The target is a YozE SAM-like domain-containing protein from Vagococcus.

Target sequence: MRNKSFHQFVQTKRNPKATDALATLAEEICQDSQFPRFSTEYNEISRYLEDSVNYVQSMDHFDVLWQQYEENT

Starting nanobody, numbered sequentially along the chain: EVQLVESGGGVVQPGGSLRLSCAASGSIYSNNLMAWYRQAPGKQRELVALIISDGLSVSADSVKGRFTISRVNAKDTVYLQMNSLRPEDTALYYCYMLQRYDSRQFEYWGQGTLVTVSS

This is the structural model for those sequences.
Amino acid sequence: MRNKSFHQFVQTKRNPKATDALATLAEEICQDSQFPRFSTEYNEISRYLEDSVNYVQSMDHFDVLWQQYEENT
Amino acid sequence: EVQLVESGGGVVQPGGSLRLSCAASGSIYSNNLMAWYRQAPGKQRELVALIISDGLSVSADSVKGRFTISRVNAKDTVYLQMNSLRPEDTALYYCYMLQRYDSRQFEYWGQGTLVTVSS
Repeated sequence: MRNKSFHQFVQTKRNPKATDALATLAEEICQDSQFPRFSTEYNEISRYLEDSVNYVQSMDHFDVLWQQYEENT
Repeated sequence: EVQLVESGGGVVQPGGSLRLSCAASGSIYSNNLMAWYRQAPGKQRELVALIISDGLSVSADSVKGRFTISRVNAKDTVYLQMNSLRPEDTALYYCYMLQRYDSRQFEYWGQGTLVTVSS
């Protein structure tokens, strides 16, 4: 049903000069060349972020970005 | 299992204020996201505001400057302070919680509390 992947959504929110926690995570996701770029699935992305990267300070920050993505479906 | 109970809804004139409360009970973990959603008749449910355990919050553009979400973690309670209310804020307001356990997420919804803004 969604016409954007989560990665595509995060790219539209990119602000590389912002310093807050949400902007920092968004920038790391945009710069991550291994990110699942086509995924629309919470569990796939959540597992990737928990298991495969070291830049996530809190999964709560991901959950905030995810809820914003859900709102734009 | 988690139960969410909203209160504080009612009827108010335009420009008025209301404070919604949502008390969570049950198996509540230290890290969770709580939120308020609303649904007006004939419209899709929409996010109003969310807040995570460390106090970081986000609000919809339509309510920025008027609504403030806050929480008291010791009470497992989230609040929505609604100021400068408008007729278009009329809706059923739902409390929502997302929490993680053992690599799984769980979502919970309250039954809703009605807010009516009428002249």

Every structure and binding outcome here comes from computation rather than experiment.

## Candidate 1: R100N

In the starting binder, CDR3 residue R100 forms a salt bridge with the target's D63, hydrogen-bonds to its Y42 and S46, and rests against its M59. The R100N change sharply decreases predicted affinity. No reliable binding pose emerges, perhaps because short, neutral asparagine cannot replace the salt bridge. The starting design remains the current lead.

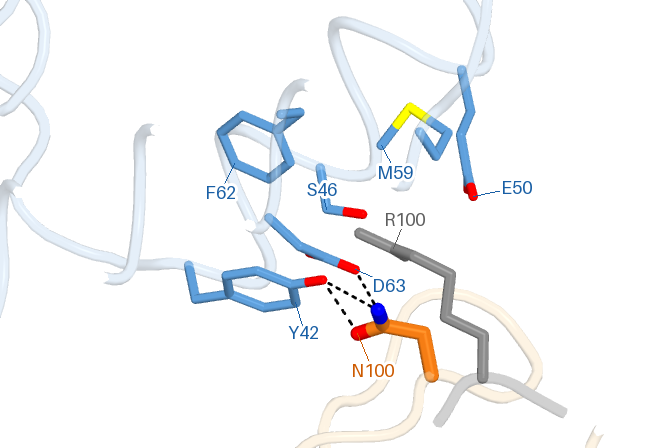
R100N is shown with the old side chain in gray, the new one in orange, and target residues including Y42, S46 and D63 in blue. In every panel, a dashed line is a polar contact in that particular model; some don't hold up in repeat predictions, and the text doesn't count them.

## Candidate 2: R100Y

The same arginine, paired with target D63, now becomes tyrosine. The change seems to hurt modelled binding badly, and the binder cannot be placed with confidence. Tyrosine offers bulk and a hydroxyl, so these alone are probably not enough here.

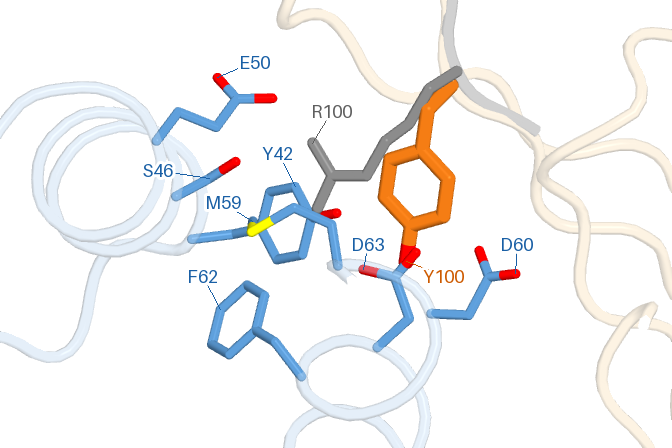
R100Y is overlaid on the earlier pose, near target Y42, M59 and D63.

## Candidate 3: I52E

Here the mutation falls on CDR2 residue I52, which lies against target D60 and V64. Predicted binding is greatly diminished, and no dependable pose is found. Glutamate would plausibly lose the nonpolar contact with V64 while bringing a negative charge toward D60.

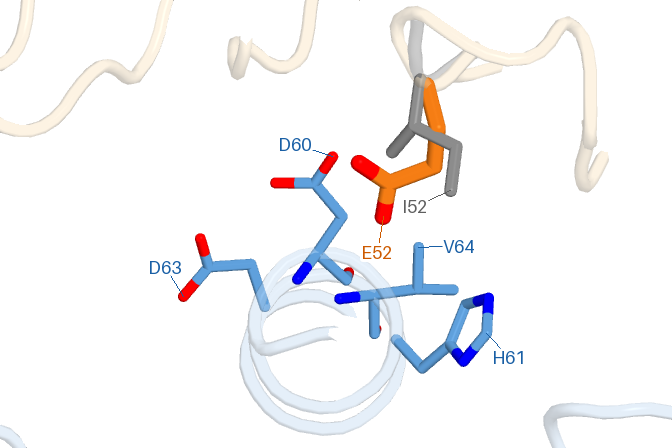
I52E is overlaid on the earlier pose, near target D60, D63 and V64.

## Candidate 4: D54E

D54, in CDR2, only grazes target H61. Introduced into this binder, D54E is a neutral change for predicted binding. The longer side chain reaches H61 and hydrogen-bonds to it, but binder I52 loses contact with target V64. Gain and loss may cancel, and the mutation is not kept.

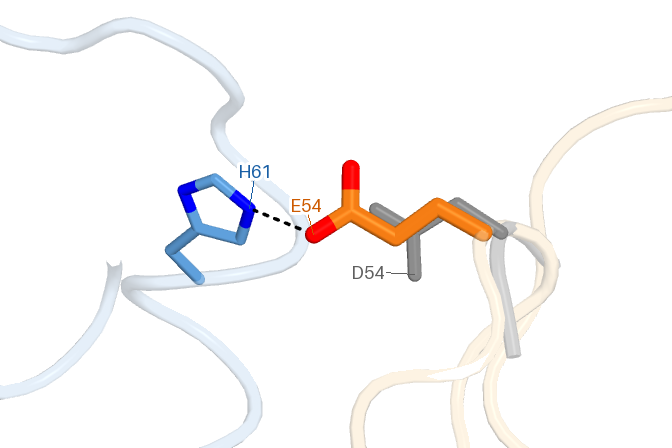
D54E is shown beside target H61.

## Candidate 5: I52N

Asparagine replaces the isoleucine that touches target D60 and V64. This change strongly lowers the binder's computed affinity and leaves its pose uncertain. Since a neutral polar residue fares poorly too, charge repulsion is unlikely to be the whole explanation at position 52. Nonpolar packing probably matters.

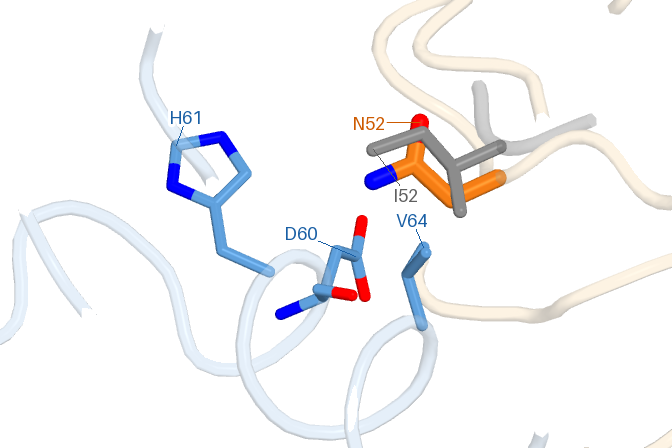
I52N is shown with target D60, H61 and V64.

## Candidate 6: Q105R

Q105, in CDR3, leans on target Y42. The Q105R change seems to help predicted binding a great deal. Arginine keeps that contact and adds a salt bridge to target E70 and a hydrogen bond to target Q67, while binder N31 comes to touch target D60. The likely benefit is a positive charge on a side chain long enough to reach E70. This candidate becomes the current lead.

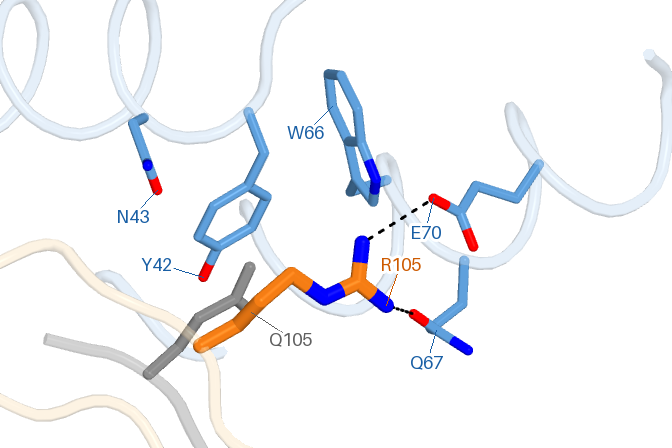
Q105R is shown with target Y42, Q67 and E70.

## Candidate 7: N31D

Next comes N31D, at the CDR1 residue that now touches target D60. Modelled binding is essentially unaffected, and the current lead stands. Aspartate keeps the contact but puts like charges close together. The contacts do not explain why this costs so little.

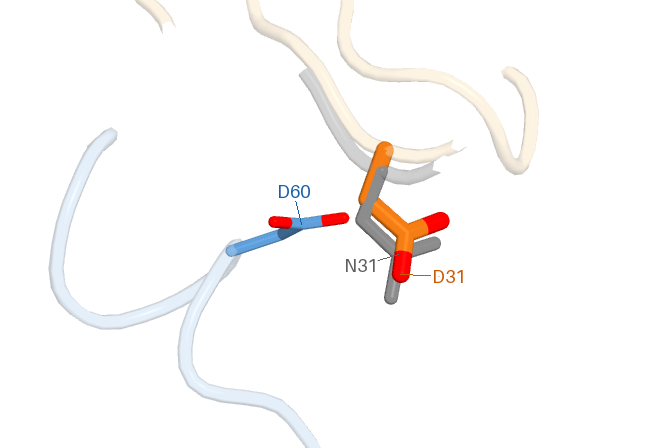
N31D is shown next to target D60.

## Candidate 8: L98M

L98, in CDR3, sits against target D63. Introduced into the current lead, L98M is an improvement for predicted binding. Methionine touches the same residue, but contacts change along the loop. Binder S103 settles against target S46 with a backbone hydrogen bond, binder R104 meets target N43, and binder R100 loses its hydrogen bond to target Y42. Unbranched, flexible methionine may let the loop seat better. Q105R+L98M is now the current lead.

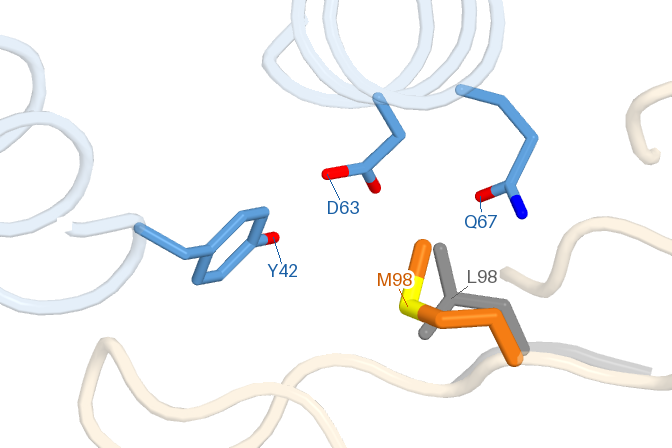
L98M is shown with target Y42, D63 and Q67.

## Candidate 9: R100M

In the current lead, R100 forms salt bridges with target E50, D60 and D63 and lies against target Y42 and M59. The R100M change steeply reduces expected affinity. Methionine preserves the packing but none of the salt bridges, which suggests that charge is arginine's main contribution.

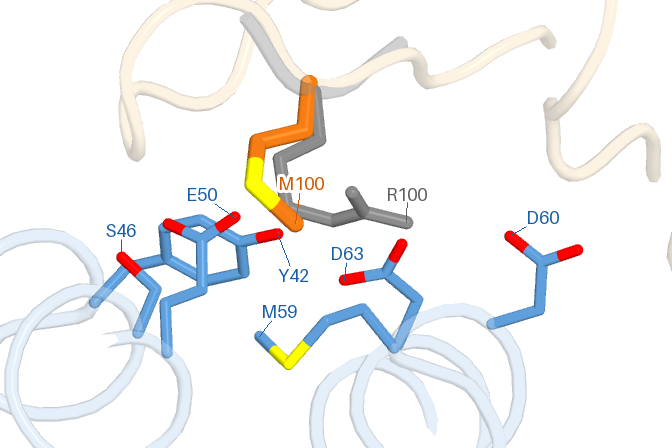
R100M is shown among target Y42, E50, M59, D60 and D63.

## Candidate 10: R100W

Tryptophan takes the place of R100 within that cluster of target acids. The change appears very damaging to modelled binding, and no convincing pose results. A large, rigid ring offers the acids no countercharge and may also crowd the site.

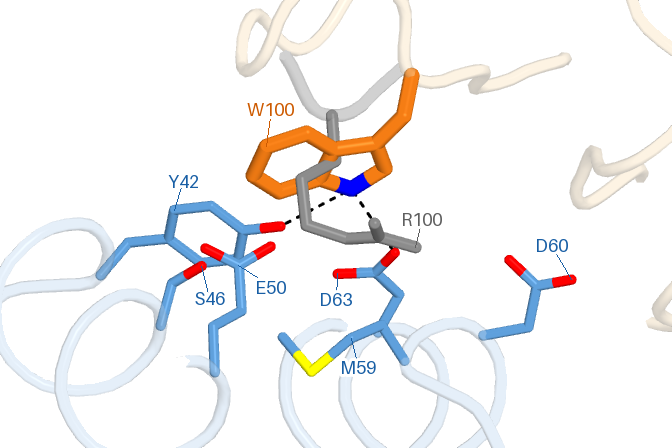
R100W is overlaid on the earlier pose, near target E50, D60 and D63.

## Candidate 11: R105W

Here R105W is examined, replacing an arginine that lies along target Y42, W66 and E70 and forms a salt bridge with E70. Predicted binding is much weakened. Tryptophan touches the same residues, but the salt bridge disappears, as does the backbone hydrogen bond between binder S103 and target S46. Aromatic packing apparently cannot make up for these losses.

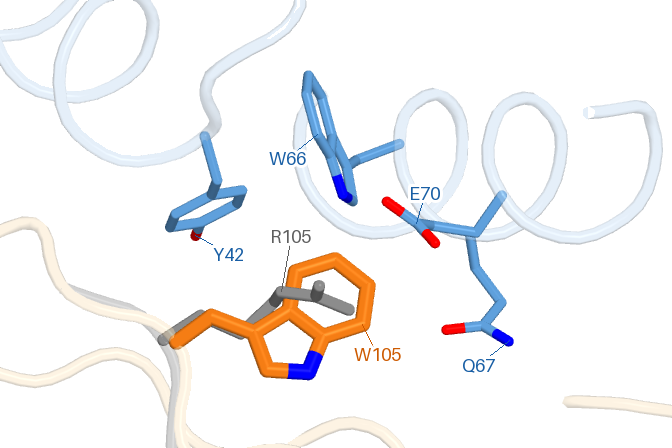
R105W is shown with target Y42, W66 and E70.

## Candidate 12: R100N

R100N returns, now in the Q105R+L98M background, where the arginine pairs with target E50, D60 and D63. It is a setback for computed binding, though milder than before. Asparagine hydrogen-bonds to target Y42 and S46, and binder R105 gains a hydrogen bond to target Q67. These may partly offset the loss of the salt bridges and of binder S103's backbone bond to S46.

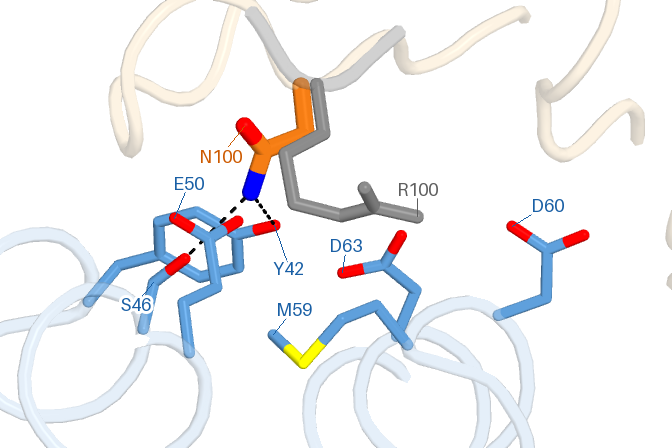
R100N is shown with target Y42, S46, E50, D60 and D63.

## Candidate 13: V58I

V58, in CDR2, only brushes target L22, V64 and Q68. The V58I change does not appreciably alter predicted affinity, so valine stays. The slightly larger isoleucine makes fuller contact with L22, probably too small a gain to matter.

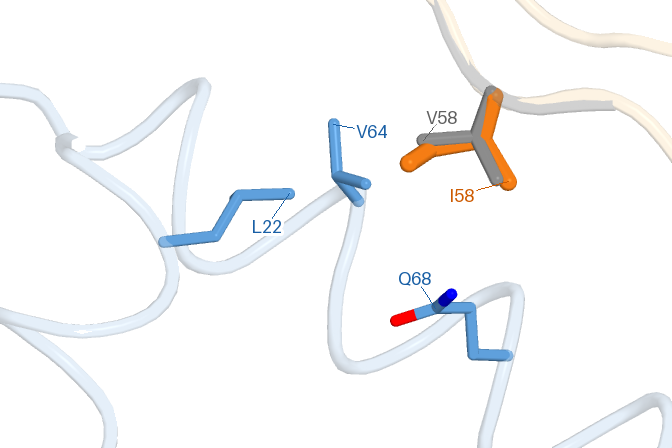
V58I is shown with target L22, V64 and Q68.

## Candidate 14: R104S

R104, in CDR3, rests on target N43. The R104S change seems to do next to nothing for modelled binding and is not kept. Serine scarcely reaches target Y42 and N43, and binder S103 loses its hold on target S46. Unlike R100 and R105, this arginine has no salt bridge to lose, which may explain the tolerance. The result also suggests that the S103 contacts with S46 are dispensable.

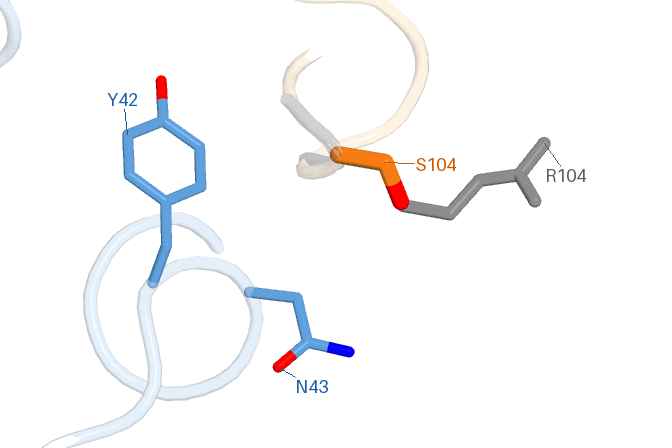
R104S is shown beside target Y42 and N43.

## Candidate 15: N31D

N31D is examined again, now that N31 both touches target D60 and hydrogen-bonds to it. Expected binding is about the same, and asparagine stays. Aspartate holds the contact but trades the hydrogen bond for neighboring negative charges, again with no clear reason for the tolerance.

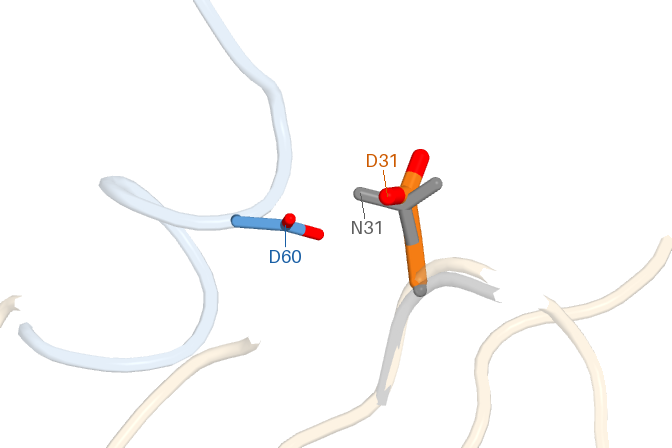
N31D is shown with target D60.

## Candidate 16: R105F

Phenylalanine replaces R105, which contacts target Y42 and W66 and pairs with target E70. Introduced into the current lead, R105F is a setback for predicted binding. The ring keeps only the Y42 contact. Binder M98 and R100 gain interactions with Y42, while binder L50 parts from target Q67 and binder S103 from target S46. As with tryptophan, the missing salt bridge is the likely cost, though the contacts do not show why phenylalanine suffers less.

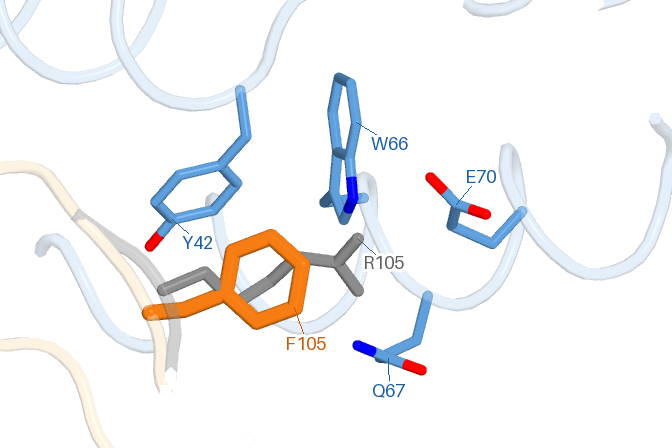
R105F is shown with target Y42, W66, Q67 and E70.

## The final design

The best design overall is Q105R+L98M, which has a confidently modelled interface and is predicted to bind far better than the starting nanobody.

Final sequence: EVQLVESGGGVVQPGGSLRLSCAASGSIYSNNLMAWYRQAPGKQRELVALIISDGLSVSADSVKGRFTISRVNAKDTVYLQMNSLRPEDTALYYCYMMQRYDSRRFEYWGQGTLVTVSS

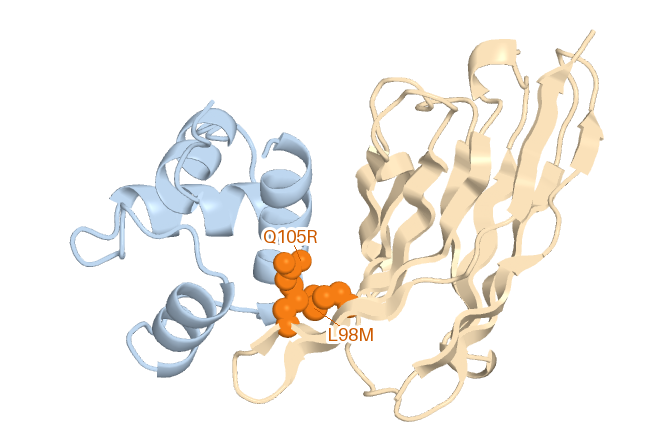
The final complex is shown with the target in pale blue, the binder in pale orange, and binder M98 and R105 as orange spheres.

The predictions favor a binder that meets this target's acidic helices with long, positively charged side chains. Binder R100 engages target E50, D60 and D63, and binder R105 engages target E70. Placement appears to matter more than overall charge, since R104 can be replaced at little predicted cost.

They also favor nonpolar residues nearby: isoleucine at binder position 52, against target V64, and methionine over leucine at 98. Binder L33, L47, L50 and L56 add packing, and binder Y37 and Y96 hydrogen-bond to target Q67, though no candidate tests these positions.

The mutations tried at binder positions 31, 54 and 58 make little computed difference. The changes to avoid, by these predictions, are polar or acidic residues at 52 and uncharged replacements for the arginines at 100 and 105, even ones that preserve the packing.